Researcher: The target is ribonuclease P protein component 2 from a Nanoarchaeota archaeon: MKPVIPSLREKKRYLVFEIKSNTSFKQQSAEKAVTEEILKFIGTLGYSKAGVIFLKDNYKNNKGILRVGNKHVDEIKMALGLIKQIEKKNVQVNTIYVSGILNKAKKYLKED

The starting nanobody, numbered sequentially along its chain: EVQLVESGGGLVQAGGSLRLSCVASGITLINSANAWYRQPPGNERDWVATIREDRTGYADSVKGRFTVSRDNAKNTLYLQMNSLEPEDTATYYCWDYKAEIWGQGTLVTVSS

The two are predicted to dock like this:
Amino acid sequence: MKPVIPSLREKKRYLVFEIKSNTSFKQQSAEKAVTEEILKFIGTLGYSKAGVIFLKDNYKNNKGILRVGNKHVDEIKMALGLIKQIEKKNVQVNTIYVSGILNKAKKYLKED
Amino acid sequence: EVQLVESGGGLVQAGGSLRLSCVASGITLINSANAWYRQPPGNERDWVATIREDRTGYADSVKGRFTVSRDNAKNTLYLQMNSLEPEDTATYYCWDYKAEIWGQGTLVTVSS
């Protein structure tokens, strides 16, 4: 099989992130911090082009899932790495998994 | 032509240090975001460190051991890697966000 098949529609990737902190953050706080940093990094036009969607129903254990266009995964990883605080508490945000398949990404939401 | 060229990789014992360099030509690094990524054998490329203006960010696995810096006069991005571990074995790539280009990579092998 060919390694790449041309497509007219944008392929999606599911990026699982983890917020490392002594504090558990509610989904709304995590979403706000993550989306604001991405917007700050790539701007409104870049955000739209990257097709960023925070999957609200797939957040637990300080871990969440972003759906992004496949060509933009690296820039989103970079943007997440610049987050220093959420609710004035120090955090480290890690990308822990990337997949084209949501069900595989969901497995990474469980407690370590 | 626009290109990024990494150097400084090699074989090193655990606990050792290496300094990687990434020389840019055809573009200027100072007005962009620059990052180091690494690809362990058989695995996907993963984010290591970012520098943008006065901000730096590090993957949790390298925090405290790796330092990213930039020499604007030499148009060069650096990654100082200390206290190296076998898990740091990978091909290391530099990346420029604005130009959306990668270097060719430099192999780092850390032996126990």
């Amino acid at each position: 099989m060919k390694p790449v098949i041309p497509s007219l529609r944008e392929k999606k990737r599911y990026l699982v992130f983890e917020i490392k902190s002594n504090t558990s953050f509610k989904q709304q706080s995590a979403e706000k911090a993550v989306t604001e940093e991405i917007l700050k990094f790539i701007g409104t036009l870049g955000y739209s082009k990257a097709g960023v969607i925070f999957l609200k129903d797939n957040y637990k254990n300080n871990k969440g899932i972003l759906r992004v266009g496949n060509k933009h995964v690296d820039e989103i990883k970079m943007a997440l790495g610049l987050i220093k605080q959420i609710e004035k508490k120090n955090v480290q945000v890690n990308t822990i998994y990337v997949s084209g398949i949501l069900n595989k990404a969901k497995k990474y939401l469980k407690e370590d | 032509e626009v290109q990024l060229v990494e150097s400084g990789g090699g074989l090193v014992q655990a606990g050792g240090s290496l300094r990687l360099s990434c020389v840019a030509s055809g573009i200027t690094l100072i007005n962009s975001a620059n990052a180091w990524y690494r690809q362990p054998p058989g695995n996907e490329r993963d984010w290591v460190a970012t520098i943008r203006e006065d901000r730096t960010g590090y993957a949790d696995s390298v925090k405290g051991r790796f330092t990213v810096s930039r020499d604007n006069a030499k148009n060069t991005l650096y990654l100082q890697m200390n206290s190296l571990e076998p898990e740091d074995t990978a091909t290391y790539y530099c990346w420029d966000y604005k130009a959306e280009i990668w270097g060719q990579g430099t192999l780092v092998t850390v032996s126990s």

Modeller: None of these binders has been made or assayed, so all structures and binding effects are predictions.

Researcher: The first round puts alanine in place of the binder's Gly57, a CDR2 residue that only grazes the target's Gly81, Leu82 and Lys84. Is the predicted binder stronger or weaker?

Modeller: Much weaker, with no reliable binding arrangement. Glycine may allow a close approach or a backbone shape that alanine disrupts. The starting design remains the reference, our best so far.

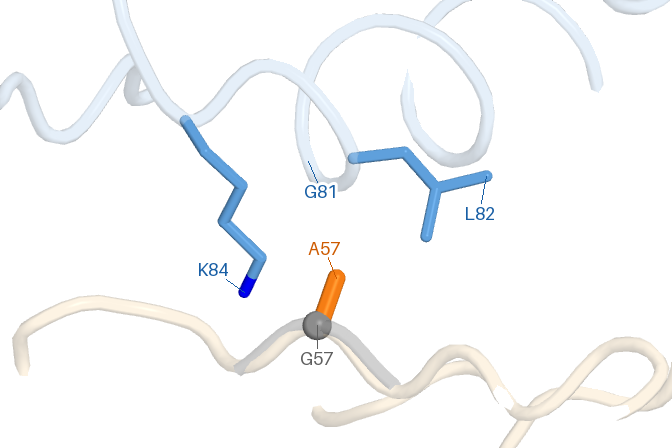
Alanine in place of Gly57, overlaid on the earlier pose near Gly81, Leu82 and Lys84, with the old side chain gray, the new one orange and target residues blue. Here and below, any dashes link polar atoms that lie close in one sampled model; the description keeps to bonds found in a majority of the models.

Researcher: Next is glycine in place of Tyr97 in CDR3, whose ring rests against the target's Phe41, Ile42, Glu75 and Met78. Is the expected effect on affinity enhancing, neutral or detrimental?

Modeller: Detrimental, and the binder's placement becomes uncertain. Removing the side chain probably uncovers that helical surface and loosens the loop. The tyrosine stays.

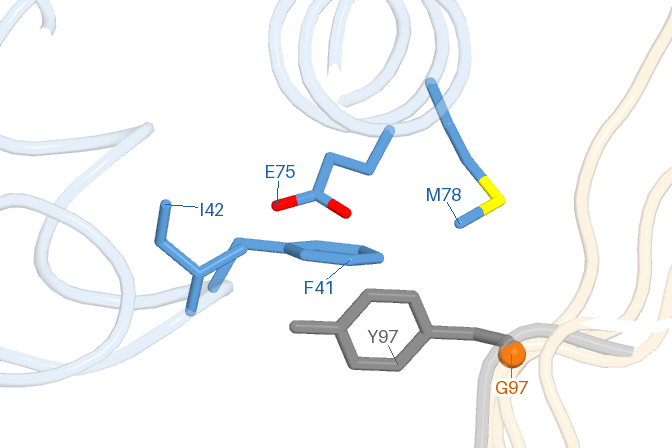
Glycine in place of Tyr97, overlaid on the earlier pose beside Phe41, Ile42, Glu75 and Met78.

Researcher: The binder's Tyr58 in CDR2 hydrogen-bonds through its backbone to the target's Gln92. What does threonine in its place do to predicted binding?

Modeller: Positive. The backbone bond persists, and the binder's Tyr37 gains contact with the target's Met78. Threonine favors an extended backbone, which might help here, though the contacts offer no clear explanation. This becomes the reference.

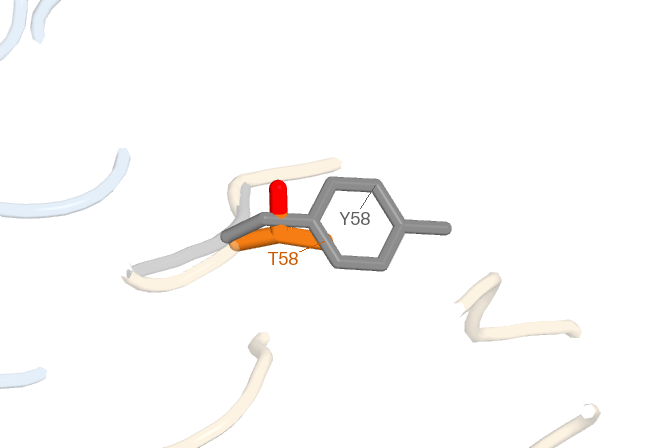
Threonine in place of Tyr58, with no target residue close enough to be drawn.

Researcher: With Thr58 present, Gly57 still just brushes the target's Gly81, Leu82 and Lys84. Can I order alanine in place of Gly57 without expecting to lose binding?

Modeller: No, predicted binding drops sharply, and again no dependable pose emerges. Changing the neighbor does not appear to make alanine acceptable, so we keep glycine.

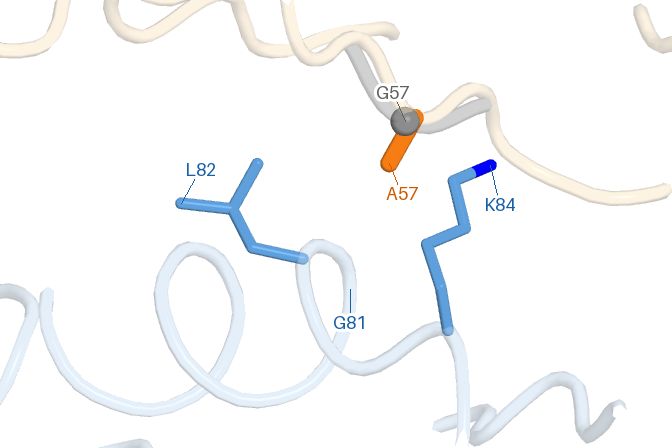
Alanine in place of Gly57, near Gly81, Leu82 and Lys84.

Researcher: Take phenylalanine in place of Tyr97, which in this reference touches the target's Phe41, Ile42 and Glu75. Would you predict a stronger or weaker binder?

Modeller: Neither; it is comparable. The ring meets the same residues, although the binder's Tyr37 loses its contact with Met78. The tyrosine hydroxyl seems to contribute little. The reference is unchanged.

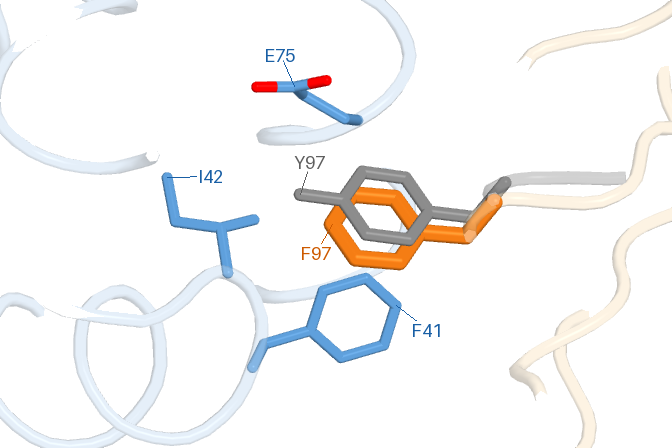
Phenylalanine in place of Tyr97, beside Phe41, Ile42 and Glu75.

Researcher: The binder's Arg55 in CDR2 forms a salt bridge with the target's Glu37, lies against Leu82 and hydrogen-bonds to its backbone. It also sits near the like-charged Lys40. How would you classify lysine in place of Arg55?

Modeller: Strongly detrimental to predicted affinity, with no trustworthy pose. Charge alone appears insufficient. Arginine's broad, flat tip can probably engage Glu37 and the Leu82 backbone together, a span lysine's single amine would struggle to cover. Arginine stays.

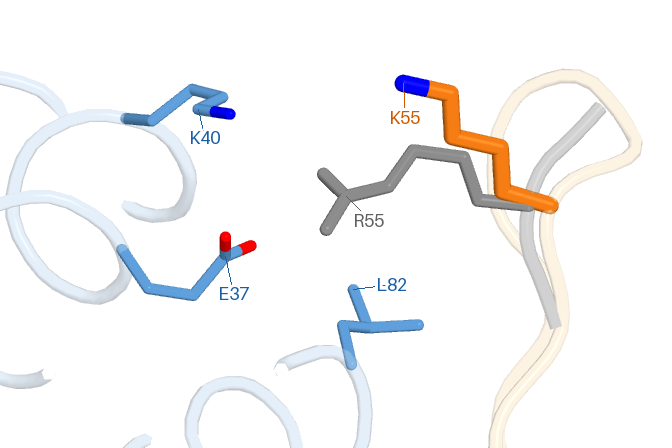
Lysine in place of Arg55, overlaid on the earlier pose near Glu37, Lys40 and Leu82.

Researcher: Also in CDR2, Thr50 nestles against the target's Met78 and Leu82. What is the predicted effect of phenylalanine in place of Thr50?

Modeller: Very negative, and the complex is no longer convincingly modelled. Those partners are hydrophobic, but a bulky ring probably cannot fit the space threonine occupies. We retain Thr50.

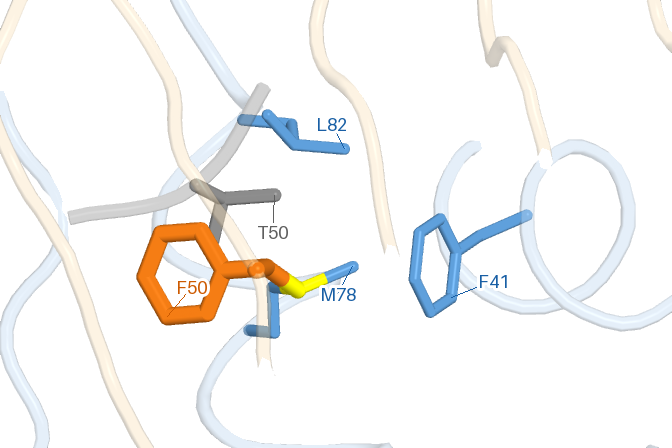
Phenylalanine in place of Thr50, beside Phe41, Met78 and Leu82.

Researcher: Arg52, in the same loop, leans on the target's Phe41 and hydrogen-bonds to its backbone. Can I use lysine in place of Arg52 without worrying about binding?

Modeller: Yes, binding is predicted to improve. Lysine keeps the contact with Phe41 but gives up the hydrogen bond, so the contacts don't account for the gain. Its slimmer chain may simply settle more easily beside the ring. The reference now carries Lys52 and Thr58.

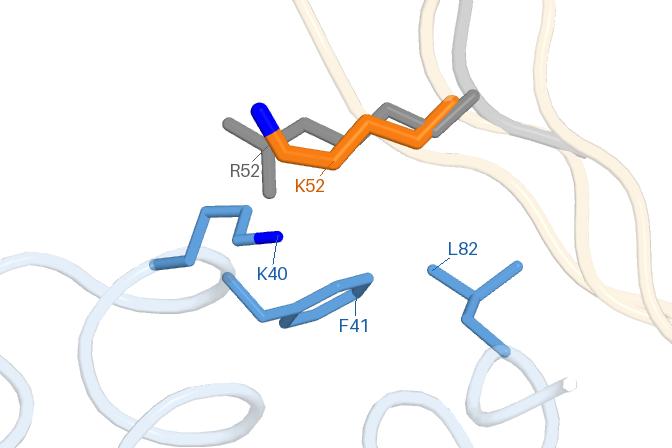
Lysine in place of Arg52, near Lys40, Phe41 and Leu82.

Researcher: Ala33 in CDR1 also touches the target's Phe41. With leucine in place of Ala33, does the modelled binding get stronger or weaker?

Modeller: Far weaker, and the nanobody finds no reliable position. A methyl group probably already fills the available space, so leucine would crowd Phe41. Alanine is kept.

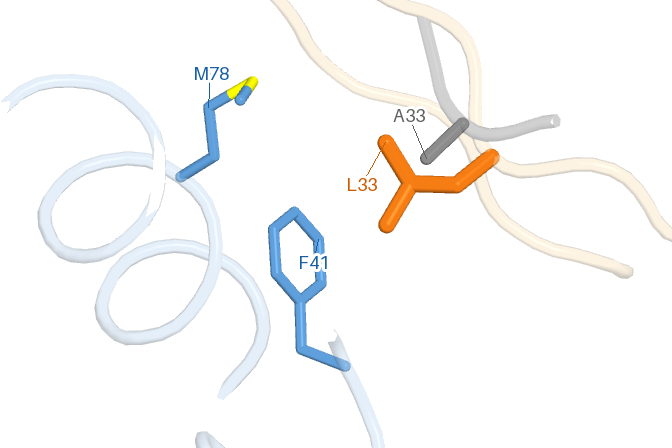
Leucine in place of Ala33, beside Phe41 and Met78.

Researcher: Now consider lysine in place of Tyr97, whose ring still contacts the target's Phe41, Ile42 and Glu75. Is that predicted to be enhancing, neutral or detrimental?

Modeller: Strongly enhancing. Lysine stays against Phe41 and forms a salt bridge with Glu75, while the Ile42 contact goes. Elsewhere, the binder's Lys52 gains a hydrogen bond to the target's Lys40 backbone, and its Asp60 touches the target's Asn94. A long, positively tipped chain plausibly suits a site with both a hydrophobic ring and an acid. Lys97 joins the reference.

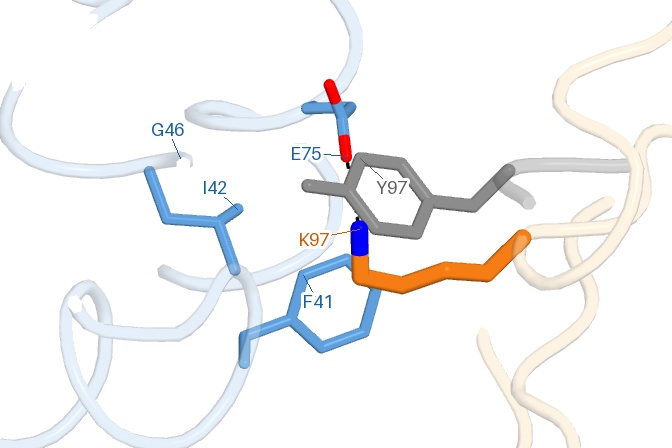
Lysine in place of Tyr97, near Phe41, Ile42, Gly46 and Glu75.

Researcher: Gly57 remains in faint contact with the target's Gly81, Leu82 and Lys84. What is the expected effect of serine in its place?

Modeller: Negative. Serine touches Met78, Gly81 and Leu82 and hydrogen-bonds to the Met78 backbone. The binder's Lys52 also reaches Leu82, and its Lys63 bonds to Asn94. However, the binder's Ala35 loses Met78, Tyr37 loses its hydrogen bond to the target's Asp74 backbone, and Arg45 loses its salt bridge with Asp74. A side chain here seems to shift the binder, trading established contacts for local ones. Glycine stays.

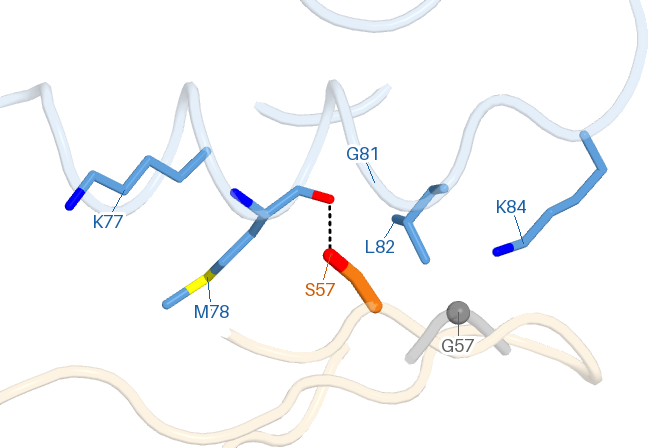
Serine in place of Gly57, near Lys77, Met78, Gly81, Leu82 and Lys84.

Researcher: The binder's Lys97 touches the target's Phe41 and pairs with Glu75. Could I order arginine in place of Lys97 without sacrificing binding?

Modeller: Yes, predicted binding holds steady. Arginine lacks the salt bridge, instead lying against Ile42 and hydrogen-bonding to the backbones of Phe41 and Ile42. That suggests the Glu75 pairing is just one way for a long, basic side chain to serve here. The reference keeps lysine.

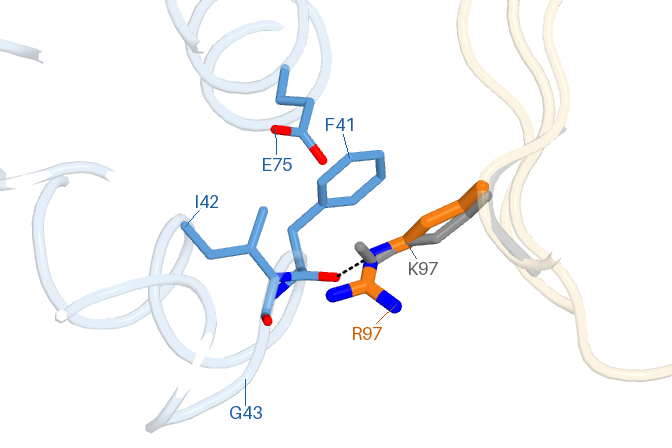
Arginine in place of Lys97, near Phe41, Ile42, Gly43 and Glu75.

Researcher: Ala35 in CDR1 sits against the target's Met78. Would threonine in place of Ala35 give a stronger or weaker binder in the predictions?

Modeller: Much weaker, without a credible pose. Threonine adds branching and a polar hydroxyl, and either could be awkward so close to the methionine. We stay with alanine.

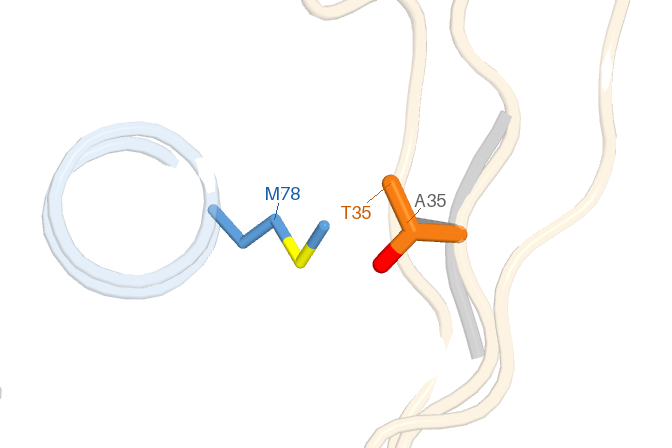
Threonine in place of Ala35, overlaid on the earlier pose beside Met78.

Researcher: In the current reference, Thr50 contacts the target's Phe41, Met78 and Leu82 and hydrogen-bonds to the Met78 backbone. How would you classify serine in its place?

Modeller: Severely detrimental to predicted binding, leaving the docking uncertain. Serine retains the hydroxyl but lacks the methyl that probably fills this hydrophobic space. Since phenylalanine also fares badly, the site seems to need a close match in size. Threonine remains.

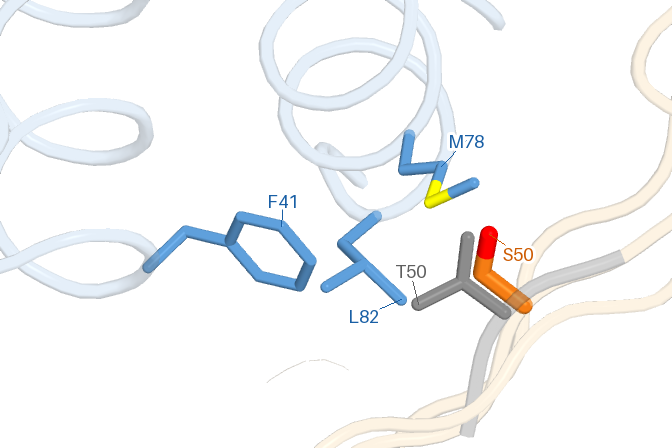
Serine in place of Thr50, beside Phe41, Met78 and Leu82.

Researcher: Trp95 in CDR3 lies across the target's Phe41, Glu75 and Met78. What does arginine in place of Trp95 do to expected binding?

Modeller: The effect is sharply negative, and no pose can be trusted. Although Glu75 offers an opposite charge, arginine probably cannot replace the broad ring covering Phe41 and Met78. Tryptophan is retained.

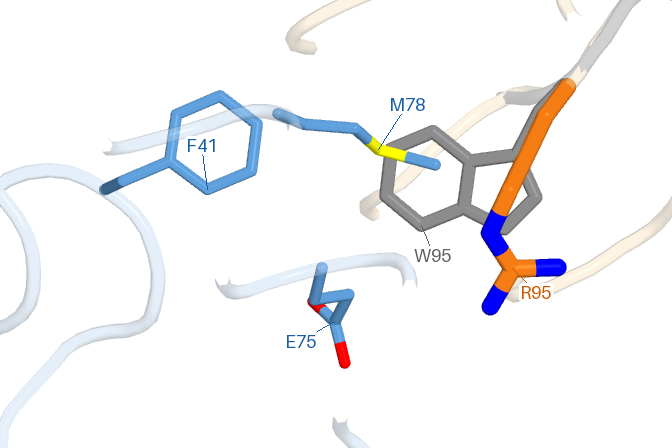
Arginine in place of Trp95, overlaid on the earlier pose near Phe41, Glu75 and Met78.

Researcher: Arg55 still pairs with the target's Glu37, touches Leu82 and bonds to its backbone. Can I put alanine in place of Arg55 and expect to keep binding?

Modeller: No, predicted binding falls steeply, with no reliable arrangement. Alanine has neither the reach nor the polar groups for those interactions. Together with the lysine result, this suggests a specific need for arginine, which stays.

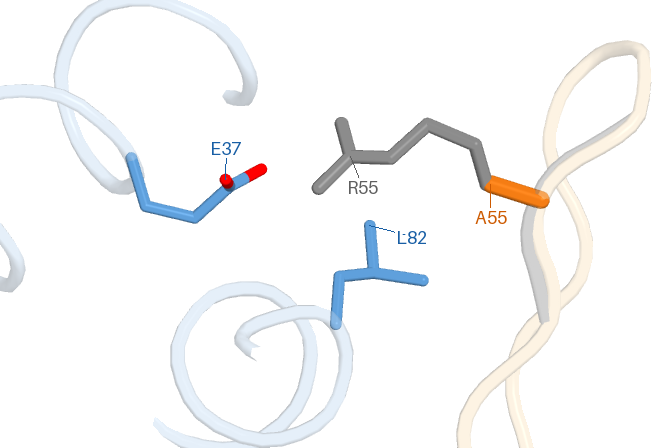
Alanine in place of Arg55, overlaid on the earlier pose near Glu37 and Leu82.

Researcher: Which design comes out best overall?

Modeller: The one combining lysine in place of Arg52, threonine in place of Tyr58 and lysine in place of Tyr97. It is predicted to bind far better than the start, and its interface is modelled with confidence.

Its sequence is: EVQLVESGGGLVQAGGSLRLSCVASGITLINSANAWYRQPPGNERDWVATIKEDRTGTADSVKGRFTVSRDNAKNTLYLQMNSLEPEDTATYYCWDKKAEIWGQGTLVTVSS

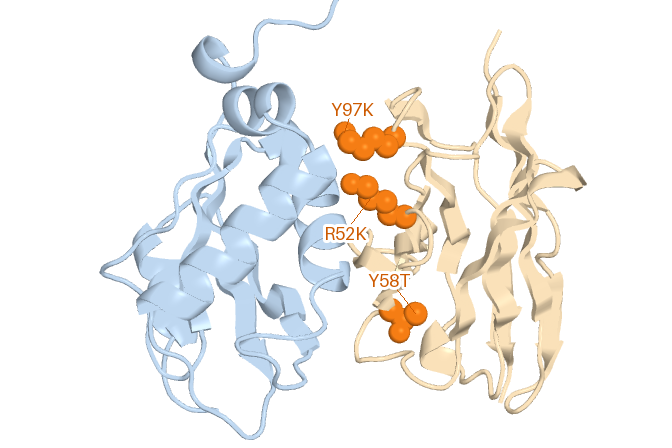
The final complex, with the target pale blue, the binder pale orange and the side chains that differ from the start as orange spheres.

Researcher: So what does this target want from a binder?

Modeller: The predictions favor a close fit over the hydrophobic helical patch formed by the target's Phe41, Met78 and Leu82. On the binder, that means small alanines at 33 and 35, threonine at 50, tryptophan's broad ring at 95 and glycine at 57. Around the patch, they favor arginine at 55 for the target's Glu37 and Leu82, lysine over arginine at 52, and lysine or arginine over an aromatic ring at 97. Position 58 binds through its backbone and does better with threonine than tyrosine.

The binder's framework contributes too, though no substitution probes it. Tyr37, Arg45 and Trp102 engage the target's Asp74, Trp47 covers Lys77, Met78 and Gly81, and Asp60 pairs with Lys20.

The predictions argue against adding bulk at 33, 35 or 57, resizing Thr50, putting a charge in place of Trp95, stripping the side chain from 97, or treating lysine as equivalent to Arg55.